Designing an antibody Fv against an ArsR family regulator

The target is an ArsR family transcriptional regulator from Nocardioidaceae, or possibly one domain of it. The site is a patch of helices and connecting loops, rich in charged side chains with some nonpolar surface between them.

Target sequence: MAYEALDCIGDPTRREILTLLRGGERSVRELTDELPVSQPAVSQHLKVLRGAGLVSSRTEGTRNLYRVDLDGLAGVRAWVDQFWDDALDSFVRYTEEKS

The binder is an antibody Fv with variable domains VH and VL. Residues are numbered sequentially along each chain, not by an antibody scheme.

Starting design: VH: DVQLQESGPSLVKPSQTLSLTCSVTGDSSSDISLSWIRKFPGNRLEYMGFVTPLDLKYYNPSLKSRISITRDTSKNQYYLDLNSVTTEDTATYYCANLRRDYWGQGTLVTVSA VL: DIVLTQSPATLSVTPGNSVSLSCRASQSIDDRLHWYQQKSHESPRLLIKYADELASGIPSRFSGSGSGTDFTLSINSVETEDFGMYFCQQREEKPFTFGGGTKLEIK

Folding the sequences together gives this model.
């Protein structure tokens, strides 16, 4: 559901995590090295992101590598796109009234 | 491939602000955190801080009141400002991304009257 | 801040011989210890990450070991290109800190 994803990305640290993951998969400790928060905090943020369907993970050896989940982001994109659809509908209705 | 290059004045007077630029070139660079590290005479290294892709900051507490790290996304540049310098701030300054082990060549800044 | 103490400060070695460099942390840093090489007029270069993982492109004659507070960088059969400075760095807690370095020089 888009509401869970939208609430999730309201946190600045979770937005940074998603942005860093654009550059490829990362483990918790790799993300922690690039963020101004502790590793337990990063782990908790990743749990929230995964619960919202915005990241997924795979196991490599003894560590989990996280990546962006495009299916989850598609819901956010669809919600944003509705604003453009509404504007287009208003424009079409305006031009039909003038004809 | 990402390349980093520091630039700025090589000489700064005490009490002034040391200002350096790190220019980033190459493929995608908008999704990295950029660090500043300095190396004092005598080979002592100090981690100064970093800025994240969406502008969160970390500053070494030893520098917190004097340091500012910023970026200009349109120019793909990062900036270091260190206020109220003394001769003890004489060092070679590096910008780096530690995750991918990219470092600039370093620039020596001398603080002298 | 976590203090890293490197020893020895200088290590003279004949090429072909093996050496070990020490890094001790003032408190446990688990395996979050990295090793860098810096040659004259060059930027630092990552050799070992997380105590024992060889970084990409680094020759297998380099290896790392240790956990907690005591860490070792080993170079098996030193080559002439290996001379220079070696630094350890911890990433257990911010600020990240470096050791004072070991200079590896030709005997």
């Amino acid at each position: 559901m888009a509401y869970e994803a939208l609430d999730c990305i309201g946190d600045p640290t979770r937005r940074e995590i998603l942005t860093l993951l654009r550059g490829g998969e990362r483990s918790v400790r790799e993300l922690t090295d690039e963020l101004p928060v502790s590793q337990p905090a990063v782990s908790q943020h990743l749990k929230v992101l995964r619960g919202a369907g915005l990241v997924s993970s795979r196991t490599e050896g003894t560590r989990n590598l996280y990546r962006v989940d495009l299916d989850g982001l598609a819901g956010v994109r669809a919600w944003v796109d509705q604003f453009w659809d509404d504007a287009l509908d208003s424009f079409v209705r305006y031009t039909e009234e003038k004809s | 491939d990402v390349q980093l290059q520091e630039s700025g004045p090589s000489l700064v007077k005490p009490s002034q602000t040391l200002s350096l630029t790190c220019s980033v070139t190459g493929d995608s660079s908008s999704d990295i955190s950029l660090s500043w590290i300095r190396k004092f005479p005598g080979n002592r290294l100090e981690y100064m801080g970093f800025v994240t892709p969406l502008d969160l900051k970390y500053y070494n507490p030893s520098l917190k009141s004097r340091i500012s790290i910023t970026r200009d996304t349109s120019k793909n540049q990062y900036y270091l400002d260190l206020n109220s310098v003394t001769t003890e701030d004489t060092a070679t300054y590096y910008c780096a991304n530690l995750r991918r082990d990219y470092w600039g060549q370093g620039t020596l800044v001398t603080v002298s009257a | 801040d976590i203090v890293l103490t490197q020893s020895p400060a200088t290590l003279s070695v004949t090429p072909g011989n093996s050496v070990s460099l020490s890094c001790r942390a003032s408190q446990s840093i688990d395996d979050r210890l990295h090793w860098y090489q810096q040659k004259s007029h060059e930027s630092p270069r990552l050799l070992i990450k997380y105590a024992d993982e060889l970084a990409s492109g680094i020759p297998s004659r380099f290896s790392g070991s240790g956990s907690g507070t005591d860490f070792t960088l080993s170079i098996n059969s030193v080559e002439t290109e290996d001379f220079g400075m070696y630094f350890c760095q911890q990433r257990e807690e911010k600020p990240f800190t470096f050791g004072g370095g070991t200079k590896l020089e030709i005997k």

At the start, CDR-H2 of VH lies against target Arg15, Glu16, Thr19 and Leu20 and reaches across to Glu34, Leu35 and Pro36. CDR-H3 faces target Arg26 and Glu34, while VL gathers mainly around target Arg29 and Asp33. All structures and binding outcomes here are computed, not measured. Each candidate makes one change to the working design, meaning the best design so far.

The first candidate changes VL arginine 91 to tyrosine, in CDR-L3. Think of this as a predicted downgrade to binding. Both side chains rest against target Asp33, but only arginine forms a salt bridge with it. Hydrogen bonds from VH Asn97 to target Glu34 and from VL Tyr50 to target Asp33 also disappear. New packing of VH Tyr58 against target Pro36 apparently cannot repay these polar losses, and arginine stays.

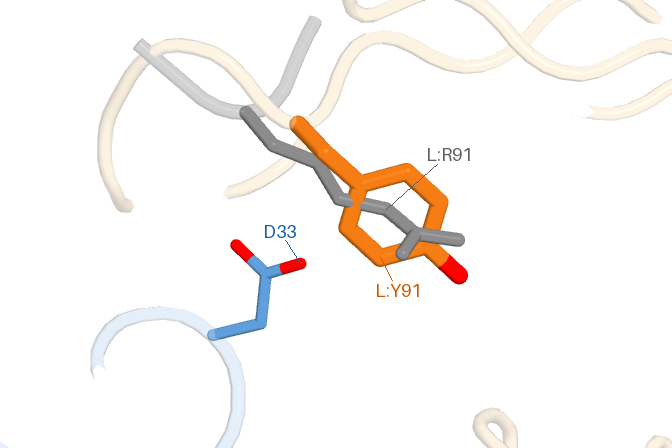
VL arginine 91 to tyrosine beside target Asp33, with the old side chain gray, the new one orange and the target blue. Dashes in these pictures mark polar contacts in a single prediction; some don't hold up in repeat predictions, and the text doesn't count them.

Next comes VH leucine 56 to valine, in CDR-H2. The predicted consequence is weakened binding. Leucine spans target Glu16 and Pro36, whereas the shorter valine reaches only Pro36. The backbone of VH Asp55 loses its hydrogen bond to target Glu16, as does VL Tyr50 to target Asp33. Reach seems to matter here, and valine is set aside.

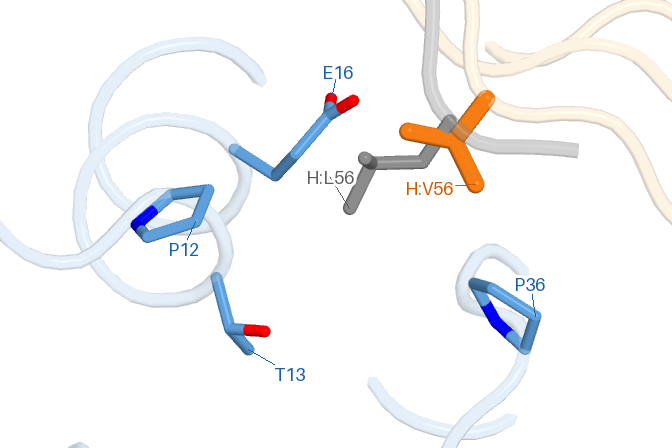
VH leucine 56 to valine, with target Pro12, Thr13, Glu16 and Pro36.

The candidate changing VH leucine 56 to methionine is classed as affinity-enhancing in the prediction. Methionine keeps the packing against target Glu16 and Pro36, and its backbone gains a hydrogen bond to Glu16, although VL Tyr50 again loses its bond to target Asp33. A long, flexible, nonpolar side chain may settle along this surface more easily than a branched one. VH Met56 enters the working design.

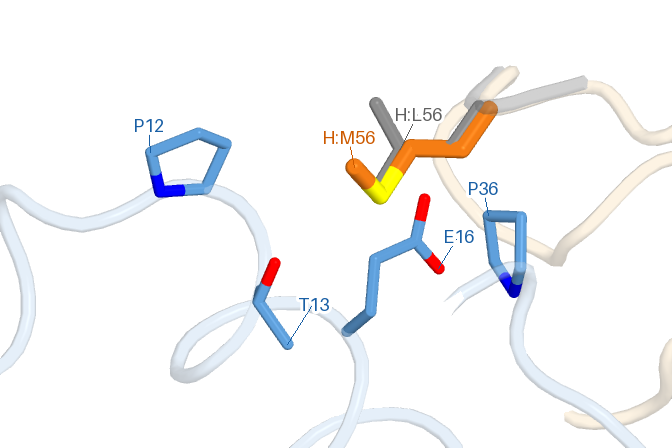
VH leucine 56 to methionine, with target Pro12, Thr13, Glu16 and Pro36.

In CDR-H3, the next change is VH arginine 99 to tyrosine. Think of it as an upgrade to predicted binding. Arginine lies against target Arg26 and Glu34, which puts its positive charge close to that of Arg26. Tyrosine keeps this packing, extends it to target Glu30, and hydrogen bonds to the target backbone at Glu25 instead of Gly23. Relief of repulsion and the broad face of the ring probably both help. VH Tyr99 is carried forward with Met56.

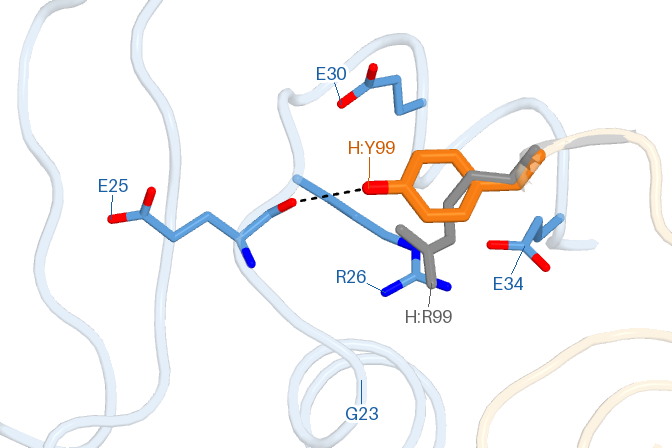
VH arginine 99 to tyrosine, with target Gly23, Glu25, Arg26, Glu30 and Glu34.

For VL aspartate 31 to glutamate, in CDR-L1, the computed consequence is preserved binding. Either acid makes a salt bridge with target Arg29, whose flexible side chain can presumably accommodate the extra length. The working design keeps aspartate.

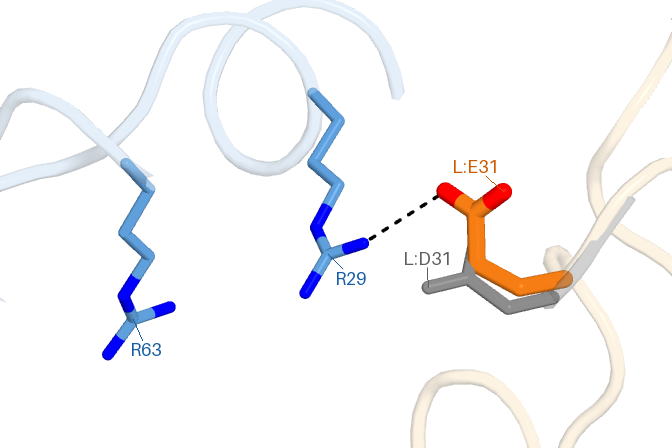
VL aspartate 31 to glutamate, with target Arg29 and Arg63.

Changing VH lysine 57 to threonine, in CDR-H2, is predicted to be affinity-neutral. Both residues merely graze target Pro36. Elsewhere, VL Glu53 gains a salt bridge with target Arg63, and the VH Asp55 backbone loses its bond to target Glu16. Position 57 appears peripheral, and the change is not kept.

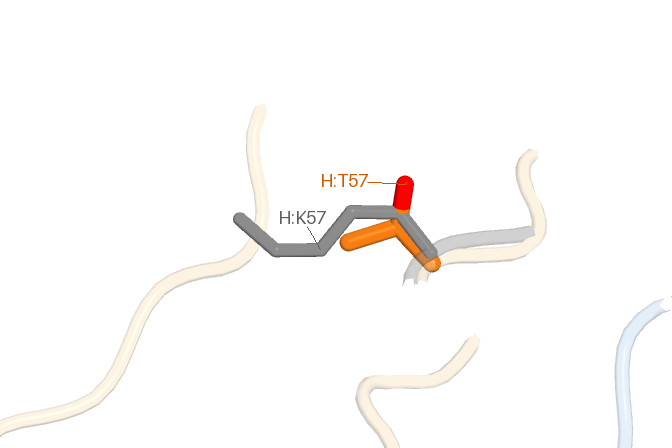
VH lysine 57 to threonine, with no target residue near enough to draw.

Think of VH serine 28 to leucine, in CDR-H1, as neutral for modelled binding. Neither residue holds a lasting contact with the target, so the added nonpolar bulk probably has nothing to bury itself against. VH Thr52 slips away from target Leu35 at no evident cost. Serine remains.

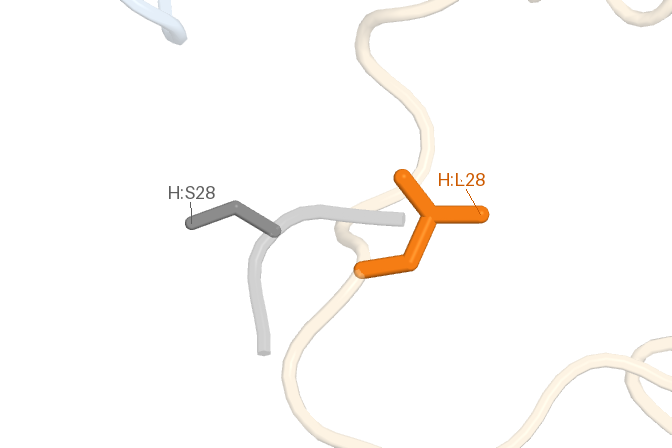
VH serine 28 to leucine, with no target residue within drawing range.

Also in CDR-H1, a candidate changes VH aspartate 31 to proline. The expected consequence is preserved binding. Aspartate sits against target Gly23 and hydrogen bonds to its backbone, while its own backbone bonds to target Arg26. Proline gives these up and leans on target Thr19 and Arg22. The trade of polar contacts for packing seems about even, so aspartate stays.

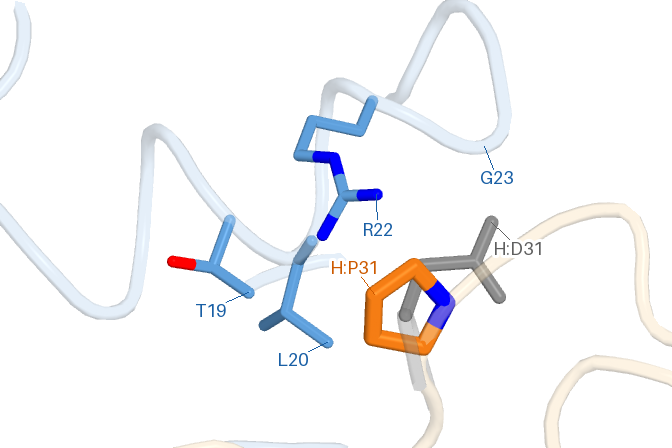
VH aspartate 31 to proline, with target Thr19, Leu20, Arg22 and Gly23.

VL tyrosine 50 to alanine, in CDR-L2, has a computed classification of affinity-neutral. In the current working design, tyrosine covers target Arg29 and Glu30 and once more hydrogen bonds to Asp33. Alanine makes no stable contact. The salt bridges from VL Glu53 to target Arg29 and from VL Arg91 to target Asp33 also go, along with VH Leu54 packing against target Thr19. The contacts do not explain why so much loss costs so little. Tyrosine is retained.

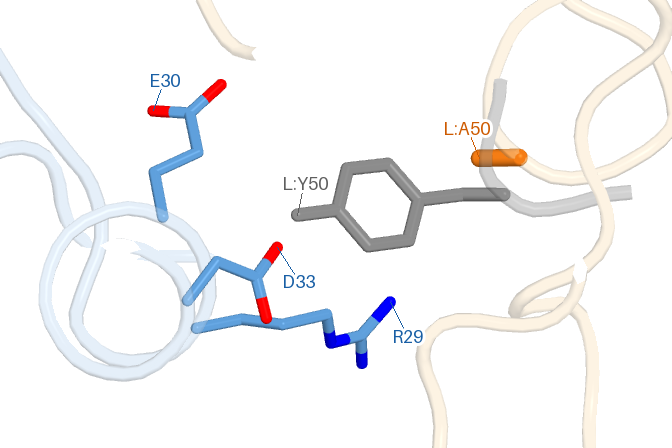
VL tyrosine 50 to alanine, with target Arg29, Glu30 and Asp33.

Back in CDR-H1, think of VH aspartate 31 to glutamate as neutral for predicted binding. The longer acid leaves target Gly23 and Arg26 to lie against Arg22 and form a salt bridge with it. As with proline, one set of partners seems to substitute for another, and the working design is unchanged.

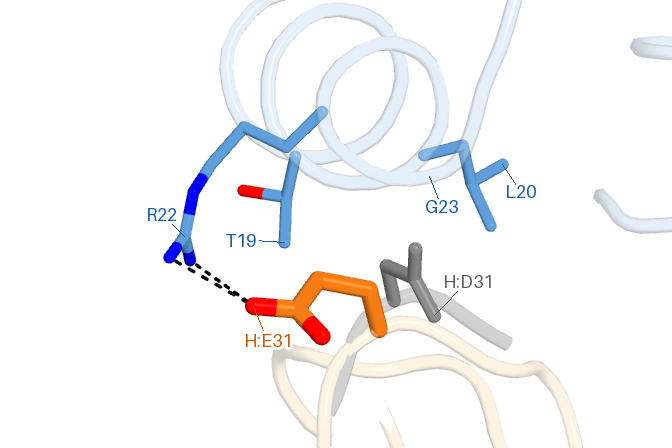
VH aspartate 31 to glutamate, with target Thr19, Leu20, Arg22 and Gly23.

The next candidate changes VH proline 53 to aspartate, in CDR-H2. The predicted consequence is greatly weakened binding. Proline nestles against target Thr19 and Leu20, but aspartate keeps only Thr19. Its neighbors suffer too: VH Thr52 parts from target Leu35, VH Leu54 from target Thr19, and the VH Asp55 backbone from target Glu16. A charge is probably unwelcome beside Leu20, and the rigid proline ring may also hold the loop in shape. Proline stays.

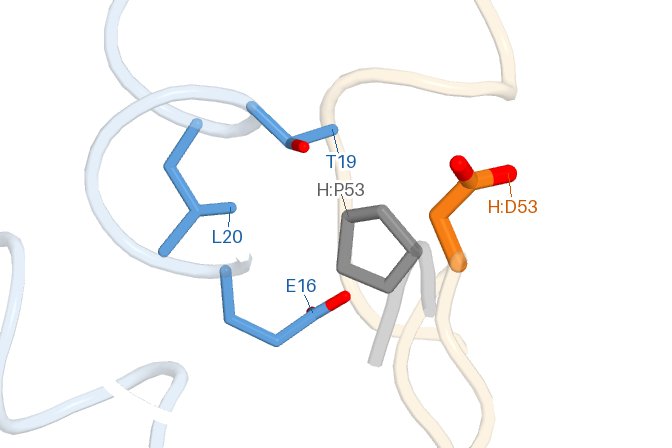
VH proline 53 to aspartate, with target Glu16, Thr19 and Leu20.

In the same CDR, VH phenylalanine 50 to asparagine is classed as strongly affinity-reducing in the prediction. The aromatic ring spreads over target Glu34, Leu35 and Pro36. Asparagine offers only a hydrogen bond to the Glu34 backbone, and the backbone of VH Ser33 loses its bond to that target residue. A small polar group apparently cannot replace broad nonpolar packing, so phenylalanine remains.

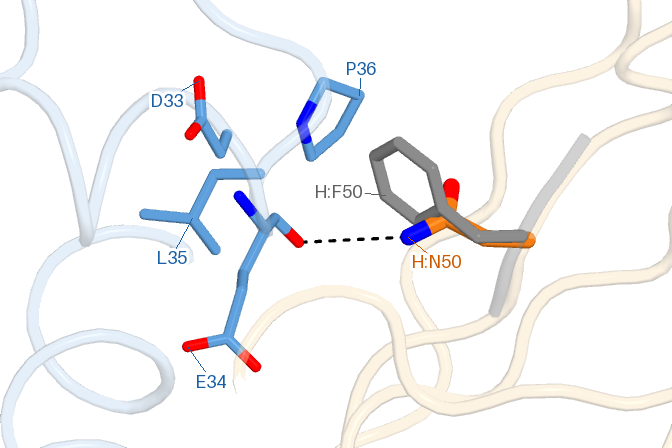
VH phenylalanine 50 to asparagine, with target Asp33, Glu34, Leu35 and Pro36.

In CDR-L3, a candidate changes VL phenylalanine 96 to arginine. Think of it as a downgrade to computed binding. Phenylalanine presses against target Asp33. You might expect arginine to pair with that acid, but it only hydrogen bonds to the Asp33 backbone. Giving up packing without gaining a salt bridge is the likely cost, and the change is dropped.

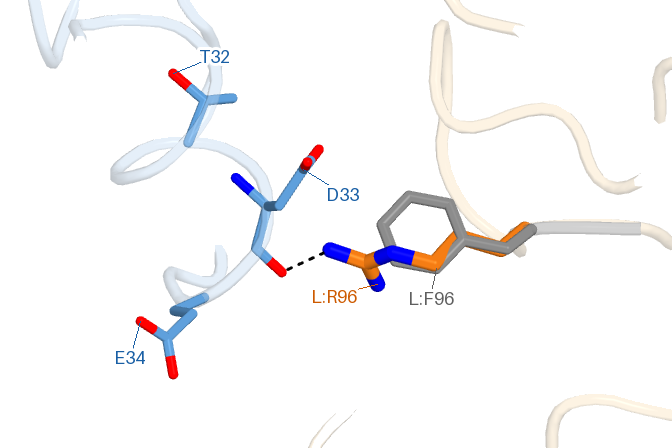
VL phenylalanine 96 to arginine, with target Thr32, Asp33 and Glu34.

For VH serine 30 to threonine, in CDR-H1, the modelled consequence is preserved binding. Serine only brushes target Thr19 and Arg22, whereas threonine hydrogen bonds to Arg22. VL Glu53 also picks up a salt bridge with target Arg63. Such polar contacts may add little because water competes for the same groups. Serine stays.

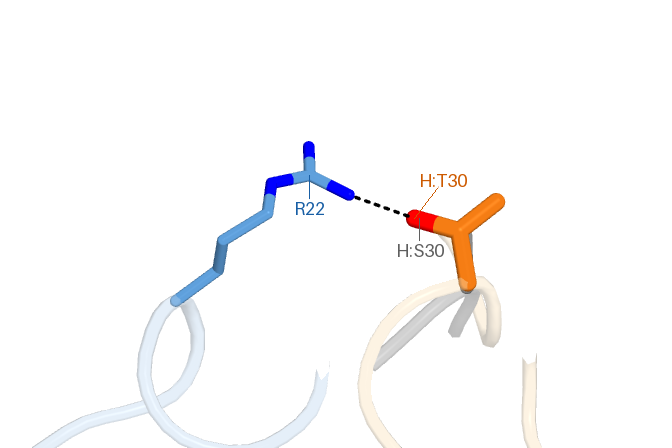
VH serine 30 to threonine, with target Arg22.

Changing VH methionine 56 to histidine, in CDR-H2, is predicted to be affinity-reducing. In the working design, methionine now stretches across target Pro12, Thr13, Glu16 and Pro36. Histidine hydrogen bonds to Glu16 and rests against it, but leaves the others uncovered. The VH Asp55 backbone loses its bond to target Glu16, while VL Glu53 gains a salt bridge with target Arg63. Together with valine, this suggests that position 56 rewards extended nonpolar contact. Methionine is kept.

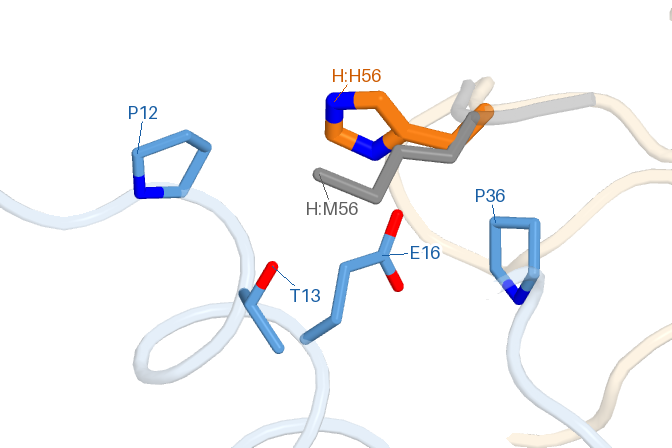
VH methionine 56 to histidine, with target Pro12, Thr13, Glu16 and Pro36.

Think of VL glutamate 53 to alanine, in CDR-L2, as neutral for expected binding. Alanine gives up the salt bridge with target Arg29, and VL Tyr50 comes away from target Glu30. Arg29 still has VL Asp31 as a partner, which may make the glutamate dispensable. The change is not adopted.

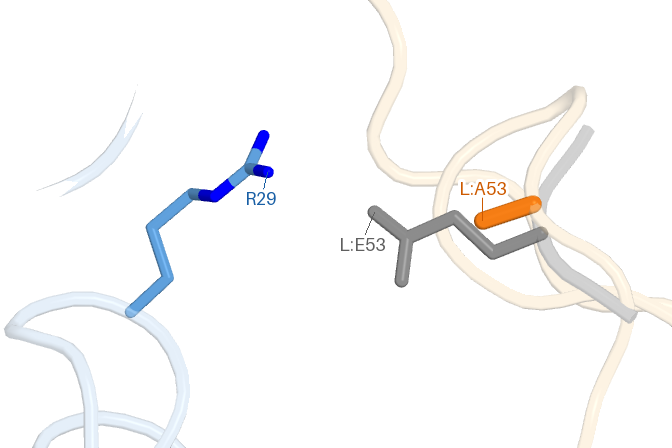
VL glutamate 53 to alanine, with target Arg29.

Another candidate changes VH aspartate 55 to arginine, in CDR-H2. The predicted consequence is preserved binding. Both residues bond to target Glu16 through their backbone, which probably explains why reversing the charge matters little. VH Asp31 gains packing against target Thr19 as VH Leu54 loses it, the VH Ser33 backbone releases target Glu34, and VL Tyr50 leaves target Glu30. Aspartate stays.

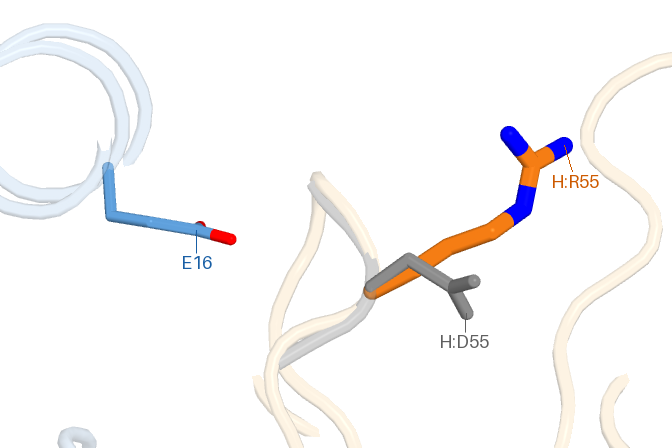
VH aspartate 55 to arginine, with target Glu16.

The best design overall carries VH leucine 56 to methionine and VH arginine 99 to tyrosine. It is predicted to bind far better than the starting design, and its interface is modelled with confidence.

Final design: VH: DVQLQESGPSLVKPSQTLSLTCSVTGDSSSDISLSWIRKFPGNRLEYMGFVTPLDMKYYNPSLKSRISITRDTSKNQYYLDLNSVTTEDTATYYCANLYRDYWGQGTLVTVSA VL: DIVLTQSPATLSVTPGNSVSLSCRASQSIDDRLHWYQQKSHESPRLLIKYADELASGIPSRFSGSGSGTDFTLSINSVETEDFGMYFCQQREEKPFTFGGGTKLEIK

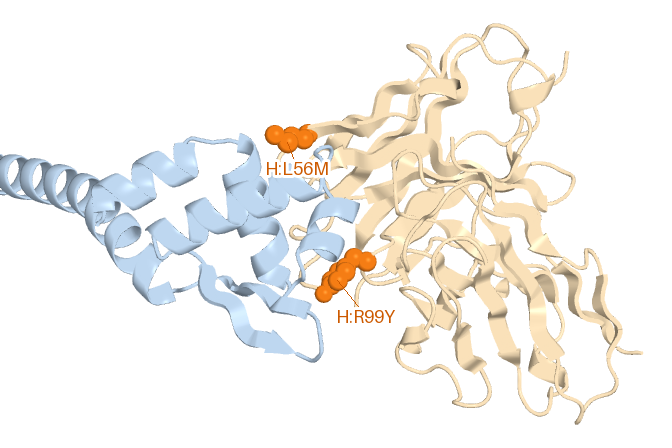
The whole final complex, with the target pale blue, the binder pale orange, and the changed side chains VH Met56 and Tyr99 as orange spheres.

For this target, the predictions chiefly favor close nonpolar packing from CDR-H2: an aromatic ring at VH 50 over target Glu34 to Pro36, proline at VH 53 against target Thr19 and Leu20, and a long, flexible methionine at VH 56 spanning target Glu16 and Pro36. Beside target Arg26, they favor an uncharged tyrosine at VH 99. Around target Asp33, they prefer arginine at VL 91 and phenylalanine at VL 96, although the VL Arg91 salt bridge is lost in one candidate without an evident penalty.

The changes tried at VH 28, 30, 31, 55 and 57 and at VL 31, 50 and 53 make little predicted difference. The predictions argue against a positive charge at VH 99, against valine or histidine at VH 56, and against trading the ring at VL 96 for a charge. Most strongly, they disfavor replacing the packing residues at VH 50 and 53 with small polar or charged ones.